The target is a DUF2690 domain-containing protein: MAVHRLPRLLAGTLAVLALGVTAPAEASTQAAAAPACKGASCNGKNPNTTGCDKDAVTPAGAVARSAGGGPAVQMRYSKKCNAVWARFESAANSSWRGKLEIKNGKPYVFHASPNYPAYTKMVNAGLATRPCVEHYDGAGGSWACTEKWY

The starting antibody Fv, numbered sequentially along each chain, is: VH: QVQLQQSGPRLVRPSQTLSLTCAISGDSISKLKPRDSWIRQSPSRGLEWLGRTYKDRGWTNDYAVSVKSRITVNPDTSRNQFTLQLNSVTPEDTALYYCARADYDFKEKRLFKEYWGQGTLVTVSS VL: QSALTQPASVSGSPGQSITISCTGTSSDDVDIEVASWYQQHPDKAPKVLLYEVSKRPSGVSSRFSGSKSGNTASLTISGLQAEDQADYHCSSFDDTNVKVFGGGTKLTVL

The two are predicted to dock like this:
Amino acid sequence: MAVHRLPRLLAGTLAVLALGVTAPAEASTQAAAAPACKGASCNGKNPNTTGCDKDAVTPAGAVARSAGGGPAVQMRYSKKCNAVWARFESAANSSWRGKLEIKNGKPYVFHASPNYPAYTKMVNAGLATRPCVEHYDGAGGSWACTEKWY
Amino acid sequence: QVQLQQSGPRLVRPSQTLSLTCAISGDSISKLKPRDSWIRQSPSRGLEWLGRTYKDRGWTNDYAVSVKSRITVNPDTSRNQFTLQLNSVTPEDTALYYCARADYDFKEKRLFKEYWGQGTLVTVSS
Amino acid sequence: QSALTQPASVSGSPGQSITISCTGTSSDDVDIEVASWYQQHPDKAPKVLLYEVSKRPSGVSSRFSGSKSGNTASLTISGLQAEDQADYHCSSFDDTNVKVFGGGTKLTVL
Repeated sequence: MAVHRLPRLLAGTLAVLALGVTAPAEASTQAAAAPACKGASCNGKNPNTTGCDKDAVTPAGAVARSAGGGPAVQMRYSKKCNAVWARFESAANSSWRGKLEIKNGKPYVFHASPNYPAYTKMVNAGLATRPCVEHYDGAGGSWACTEKWY
Repeated sequence: QVQLQQSGPRLVRPSQTLSLTCAISGDSISKLKPRDSWIRQSPSRGLEWLGRTYKDRGWTNDYAVSVKSRITVNPDTSRNQFTLQLNSVTPEDTALYYCARADYDFKEKRLFKEYWGQGTLVTVSS
Repeated sequence: QSALTQPASVSGSPGQSITISCTGTSSDDVDIEVASWYQQHPDKAPKVLLYEVSKRPSGVSSRFSGSKSGNTASLTISGLQAEDQADYHCSSFDDTNVKVFGGGTKLTVL
């Protein structure tokens, strides 16, 4: 039940055969949505317009938060695209900055948005990366990054 | 009232280490959040931020790329001061050196304050 | 060679408004959203006028205002006065919280 679909379709393997054409045309349709990019070809591309965000997860521990609290920045990973990016967990005012730090590379730095959870462009998941967040004050910010690289 | 007082030599020979000190009165160097920086100024390069030290959870330093291999900025908590050490100086390091403290009170959004030392003109020459 | 570009000089007459620009280069890491402006009179240390583009510290006249458009921050001085004659510097922070200054702008009050 569930779900999601009304039981008028449901029914065991027999129902799959009888309704078979309806229920499980499985999924093959969503699995057939090939990624617009993979690995290095995702560098600099938008995870939303490429569809890479559709299978994104946050690896365990890949969440940065300032010591004083505030919005967190998570590192998102798409297995299909083999790409990562950074994302605020929530909307927040633009005095908050996040970054995706790239080991031996130029990070992607971005501001929070009061209207939506802001996010960076992607990089190849083969690179070591980590999320960071800071609240900029007039004296400059102080990055709080995860200790682990991912 | 916070004041920064600079001290150190005004003449340094090439290849030596330039060392300057900035003493803080009216506030603690160990206070969380204020940023304590060194900046220099020359006619040819204008204002040039060199680096900073500050305490957030532990002590942190950030350094400008142009001097990162030669610079150290250290807090001295026992004397309530911070120092600049710049190794292997050349005449291009001749400049007016400033220390500065930037502080921000989150409770009052408009209470940003930045204090500057008096400046020390350092000449690097043989 | 700064990652922040300012005009070398600007001038204006008393009572006028003037604007000084500060533009990040195309290859820069400099975040114009965190830009600051400083005023420096001869033989004096710089004094912060604005931070985070448009915020004024306590004690800074409302004649000084800031804005941004694209990768350019602007300082506007309204009601220009003789004592506004000074050097003006923009600065910002890069992605590692290293501070970068522009080359400076000499303002002459005619």

All structures and binding effects described here are computed predictions, not measurements.

What happens when the starting design, our first reference, receives VH R35→Q/D103→I? Predicted affinity falls sharply, and the mutant has no reliable placement. In CDR-H1, R35 rests on target A139 and hydrogen-bonds to the backbone of G140 and G141, whereas D103 in CDR-H3 has no steady partner. Shorter, neutral glutamine may serve that loop poorly, though either replacement could be responsible.

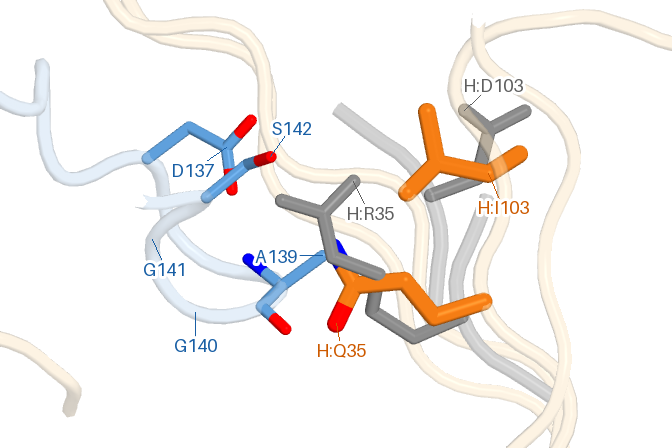
VH R35→Q/D103→I laid onto the reference pose near target D137 and A139 to S142, with old side chains gray, new ones orange and target residues blue. Each close-up shows one of several predicted models, with close polar atoms joined by dashes; the discussion ignores those that don't recur across predictions.

How does VL D29→I/E33→D/E52→D/F93→R fare? It underperforms in silico, with an uncertain binding position. Isoleucine cannot keep the salt bridge from CDR-L1 to target K106, and the two shortened glutamates used to lie against target H111 and Y136. In CDR-L3, a charge replaces the ring that covered target Y136, A139 and G140. Any of these could contribute.

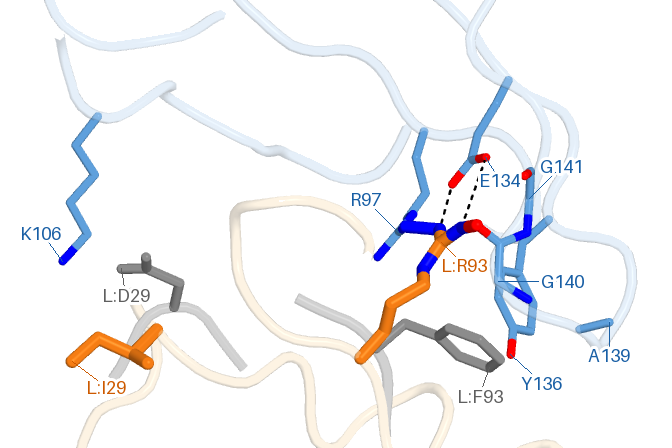
VL F93→R/D29→I with target residues including K106, Y136, A139 and G140.

What about VH R35→K/Y104→L? Predicted affinity rises, and this mutant becomes the reference. Lysine keeps the positive charge, the contact with target A139 and the bond to G140, giving up the one to G141. In CDR-H3, leucine meets target D137 as tyrosine did. Elsewhere, VL E52 gains a hydrogen bond to target S95, while VL D95 leaves target V109. These small exchanges do not clearly explain the gain.

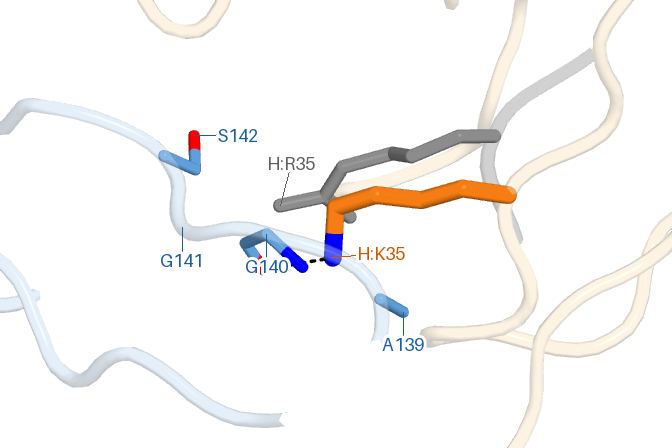
VH R35→K beside target A139, G140, G141 and S142.

Where does VL D28→G/F93→R lead? Predicted affinity is far lower, and no dependable pose emerges. D28 in CDR-L1 touched target K106 and bonded to it through the backbone, an arrangement glycine may loosen. F93 lay against target Y136 and G140. Both mutants with arginine there lose ground, suggesting that this surface prefers an uncharged ring, although neither isolates the replacement.

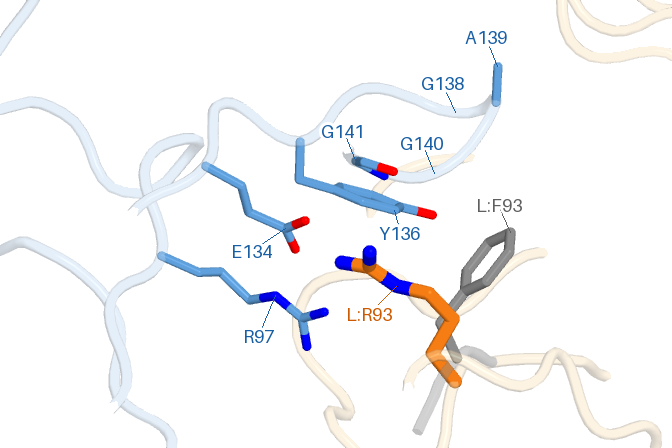
VL F93→R laid onto the reference pose near target R97, Y136 and G140.

What follows from VH L104→Y with VL V34→K? The pair is predicted to destabilize the complex greatly, leaving its geometry unresolved. Tyrosine merely restores the starting residue beside target D137, so suspicion falls on the lysine in CDR-L1. It replaces a hydrophobic contact with target Y136 and would probably bring a positive charge close to target R97.

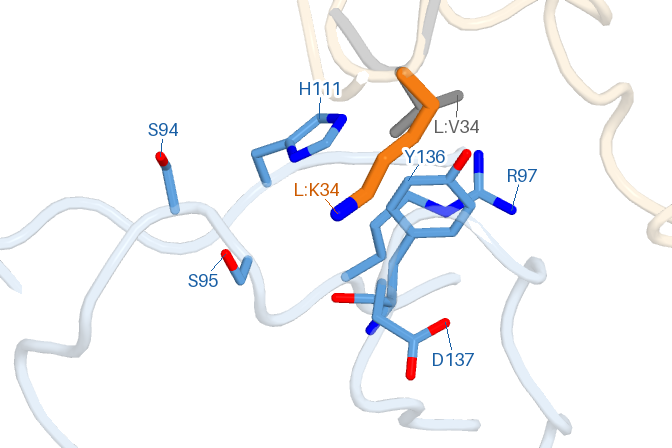
VL V34→K laid onto the reference pose near target R97, H111 and Y136.

How does VH A102→S/L104→Y with VL Y51→G/D95→L compare? Predicted affinity is about the same, so the reference stays. Serine only grazes target A139, glycine at framework position 51 gives up target G138, and VH Y54 loses target S142. In return, the new tyrosine reaches G138 and the CDR-L3 leucine adds target V109. Gains and losses may cancel.

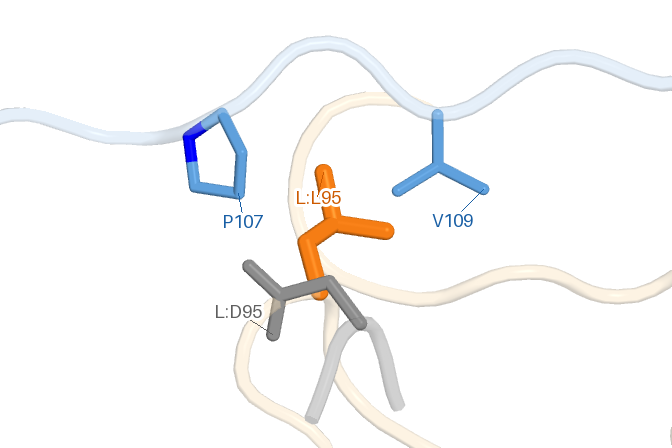
VL D95→L beside target P107 and V109.

What does VH F112→T with VL D29→Q do? The predicted effect is negative. The CDR-H3 phenylalanine covered target G138 and A139, but the small, polar threonine makes no lasting contact. Neutral glutamine only brushes target K106, where aspartate formed a salt bridge. The cost could come from lost packing, lost charge pairing or both.

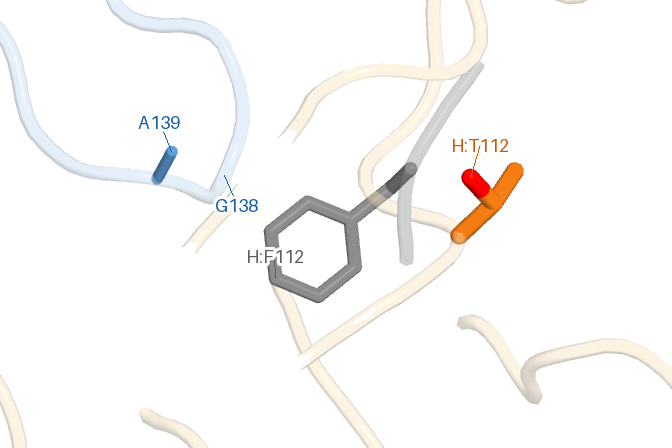
VH F112→T beside target G138 and A139.

And VH T60→K with VL V34→L? Predicted affinity is much higher, making this the new reference. In CDR-H2, lysine reaches target S142 with a hydrogen bond, where threonine had no stable partner. Leucine preserves valine's packing and backbone bond with target Y136 and also leans on target R97. The longer side chains plausibly close gaps at two separate places, and the gain comes even though VL D29 loses its salt bridge to target K106.

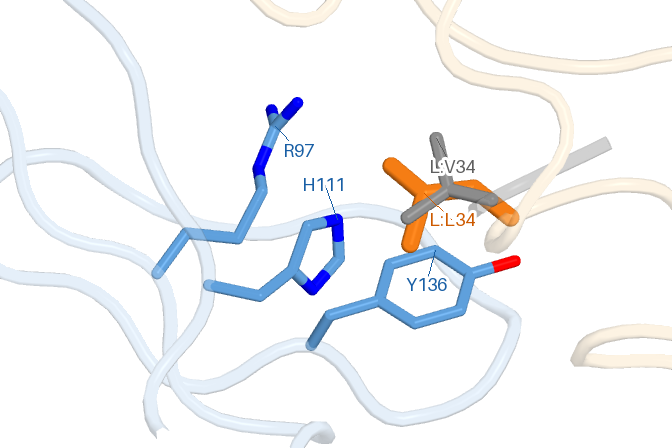
VL V34→L among target R97, H111 and Y136.

What comes of VL L34→Y/K55→D? The mutant underperforms badly in silico and cannot be placed with confidence. Tyrosine may be too bulky for the space leucine fills against target R97 and Y136. The CDR-L2 replacement also reverses a charge and removes the lysine that hydrogen-bonded to target S95, so size need not be the whole explanation.

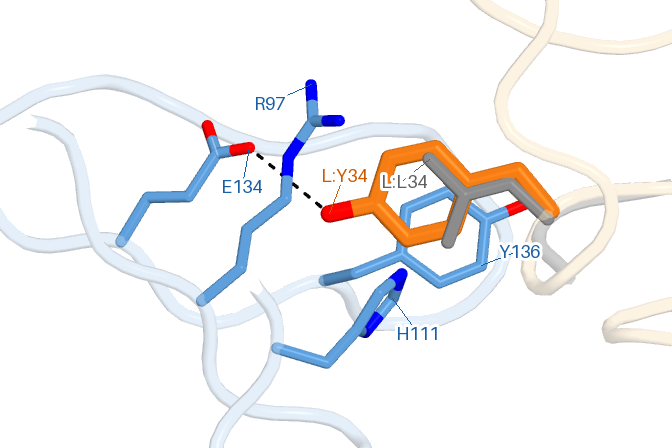
VL L34→Y with target R97, H111, E134 and Y136.

How does the complex respond to VH D56→N/D103→G with VL E33→N/D95→V? The predicted effect is positive, and all four replacements pass into the reference. VH N56 keeps the hydrogen bond to target S142, and VH G103 lightly touches target D137 and A139. VL N33 adds a hydrogen bond to target H111, while VL V95 adds hydrophobic contact with target V109 and retains the backbone bond to W143. Shedding four negative charges may also suit a site containing target E134 and D137, but no single replacement can take the credit.

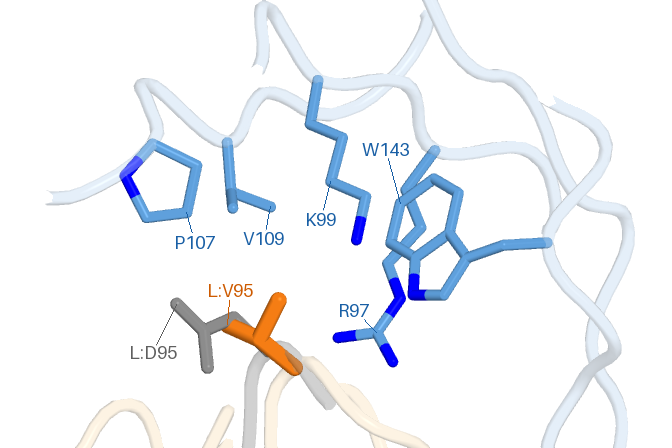
VL D95→V with target residues including P107, V109 and W143.

What is the effect of VL D29→R/L34→I/Y51→L/N97→E? Predicted affinity hardly moves, and the reference is kept. Position 29 still only skims target K106, isoleucine holds target R97 and Y136, and leucine holds target G138. In CDR-L3, glutamate gains a salt bridge to target R97 and a hydrogen bond to W143, but sits near the like-charged target E134. That repulsion, along with contacts lost by VH R52 and Y54, may offset the gains.

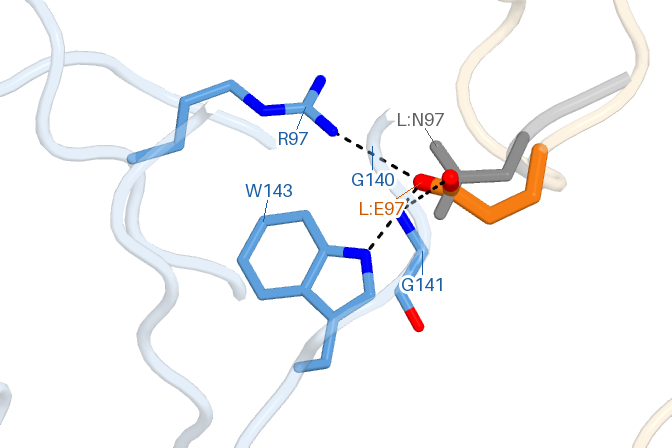
VL N97→E near target R97, G141 and W143, with the old binder laid onto the new pose.

What if the mutant carries VH K35→V with VL S36→D? Predicted affinity falls steeply. Valine still touches target A139 but no longer reaches G141, and CDR-H2 rearranges its contacts, with Y54 leaving target S142. Aspartate in CDR-L1 scarcely meets target G138, like the serine before it, so it may bring a charge to the interface with nothing to balance it.

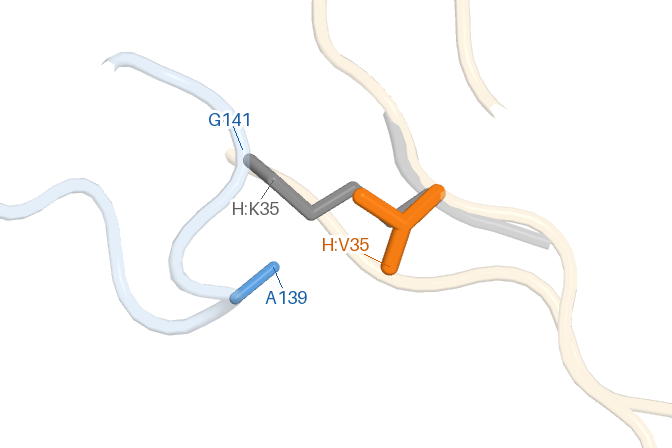
VH K35→V beside target A139 and G141, with the old binder laid onto the new pose.

How does VH R57→A/G103→A turn out? The predicted effect is strongly negative. Trimming the CDR-H2 arginine removes its contact with target A67, and alanine at 103 loses glycine's light touch on target D137 and A139. Contacts also vanish between VH K35 and target G141, VH F112 and target D137, and VL E52 and target S95. Glycine may permit a CDR-H3 shape that supports these neighbours, though the two replacements are not separated.

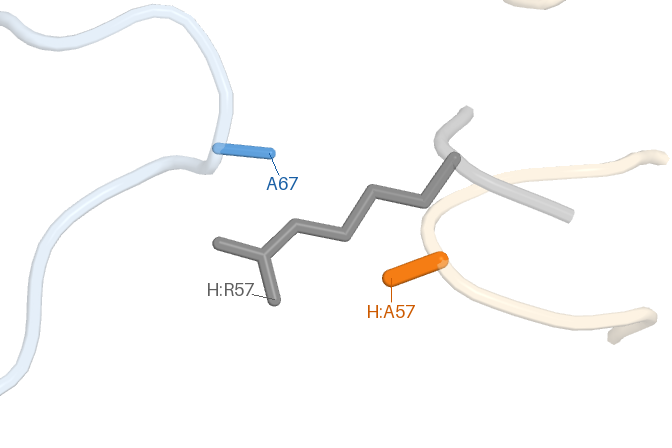
VH R57→A beside target A67.

What about VH K35→V/G103→F? This mutant is predicted to destabilize the complex severely, and its pose is unsettled. It removes the lysine lying along target A139 and G141 and puts a large ring where glycine sat close to target D137 and A139. Lost reach and crowding are both plausible causes.

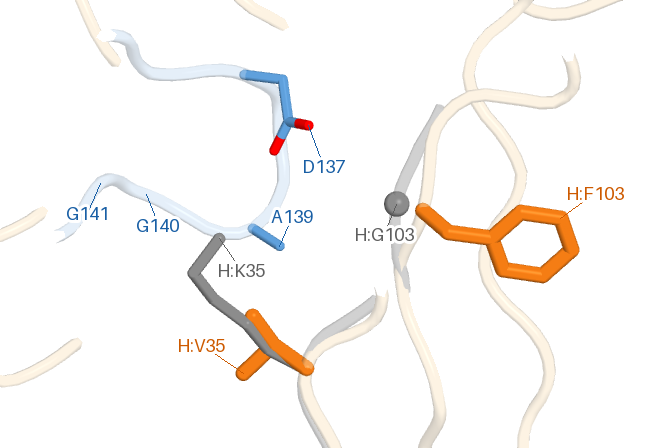
VH K35→V/G103→F laid onto the reference pose near target D137 and A139 to G141.

Where does VH R52→I with VL L34→H leave the design? Predicted affinity is much lower, with no trustworthy pose. In CDR-H2, arginine donated hydrogen bonds to the backbone of target A139 and G141, which an isoleucine side chain cannot do. Histidine, more polar and rigid than leucine, may also fit poorly against target R97 and Y136.

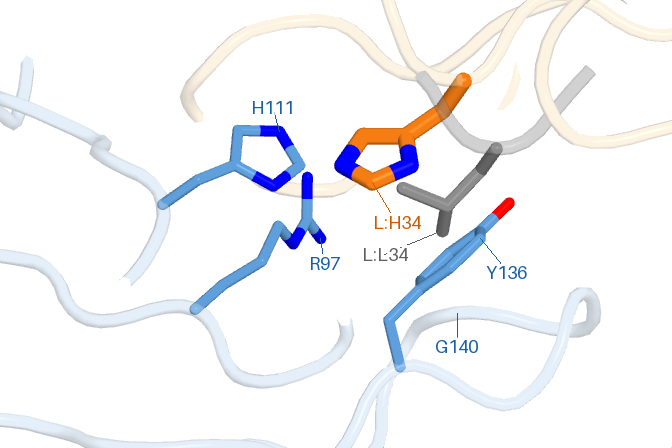
VL L34→H with target R97, H111, Y136 and G140.

What results from VH R57→L/L104→A/F112→V with VL N97→D? The predicted effect is roughly neutral, so nothing is carried forward. Leucine loses target A67, suggesting that this contact is dispensable. Alanine gains a backbone hydrogen bond with target D137, while valine keeps only target G138. Aspartate trades bonds to target E134 and G141 for a salt bridge to R97 and a bond to W143. VH K35 also pairs with target D137, perhaps helping to make up for the reduced packing.

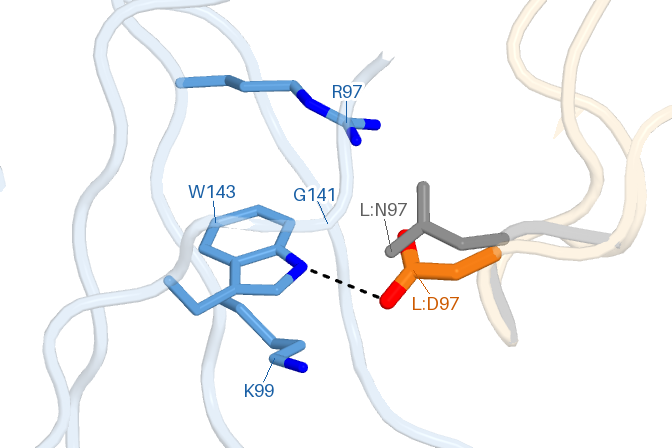
VL N97→D near target R97, K99, G141 and W143, with the old binder laid onto the new pose.

How does VL E52→D/N97→D perform? Predicted affinity is essentially unchanged, and the reference stands. VL D97 again engages target R97 and W143, and VH K35 again pairs with target D137. However, the shorter acid in CDR-L2 keeps target Y136 while losing S95 and D137, and VH R52 and Y54 lose bonds to target G141 and S142. One set of contacts appears to substitute for another.

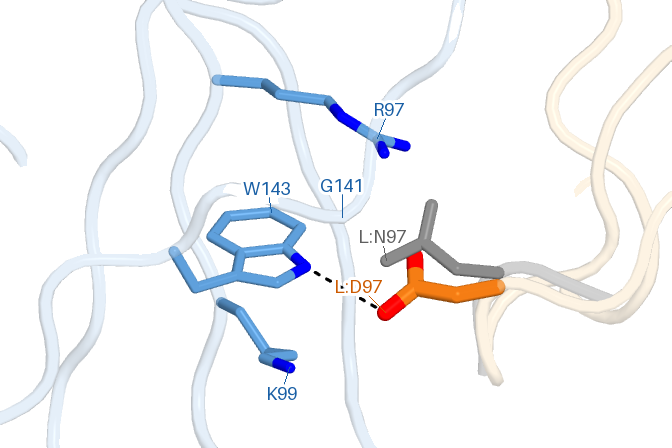
VL N97→D with target R97, G141 and W143, the old binder overlaid on the new pose.

The best design overall carries VH R35→K/D56→N/T60→K/D103→G/Y104→L and VL E33→N/V34→L/D95→V. It far outperforms the start in silico and has a confidently predicted interface. Its sequence is: VH: QVQLQQSGPRLVRPSQTLSLTCAISGDSISKLKPKDSWIRQSPSRGLEWLGRTYKNRGWKNDYAVSVKSRITVNPDTSRNQFTLQLNSVTPEDTALYYCARAGLDFKEKRLFKEYWGQGTLVTVSS VL: QSALTQPASVSGSPGQSITISCTGTSSDDVDINLASWYQQHPDKAPKVLLYEVSKRPSGVSSRFSGSKSGNTASLTISGLQAEDQADYHCSSFDVTNVKVFGGGTKLTVL

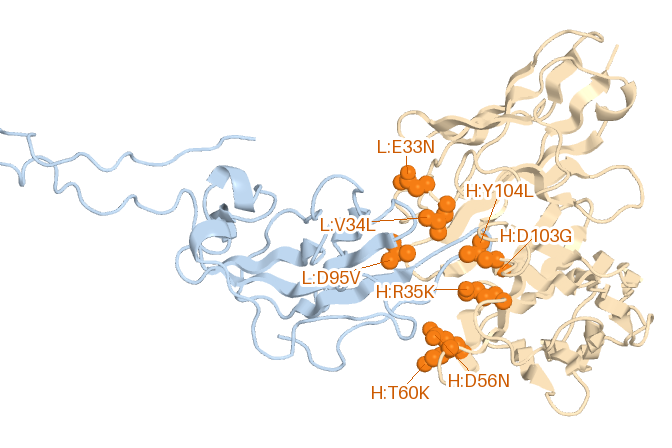
The whole final complex, with the target pale blue, the binder pale orange and side chains that differ from the start as orange spheres.

The predictions favor a binder that surrounds the target's glycine-rich loop from Y136 to W143. Its exposed backbone appears to suit long, positive side chains at VH 35 and 52, while target S142 takes hydrogen bonds from VH Y54 and N56. VH A102, L104 and F112, together with VL F93, supply packing along target D137 to G140, with glycine favored at VH 103. Around the loop, the preferred residues are an aliphatic leucine or isoleucine at VL 34 against target R97 and Y136, a neutral hydrogen-bonding side chain at VL 33 for target H111, and a small hydrophobic one at VL 95 for target V109. VL D31 pairs with target R97 but is never varied, and VL 97 accepts an amide or an acid.

Because the replacements all come in combinations, what to avoid is also an inference. The predictions disfavor glutamine or valine at VH 35, isoleucine at VH 52, hydrophobic side chains at VH 103, charged or aromatic ones at VL 34, and arginine in place of the ring at VL 93.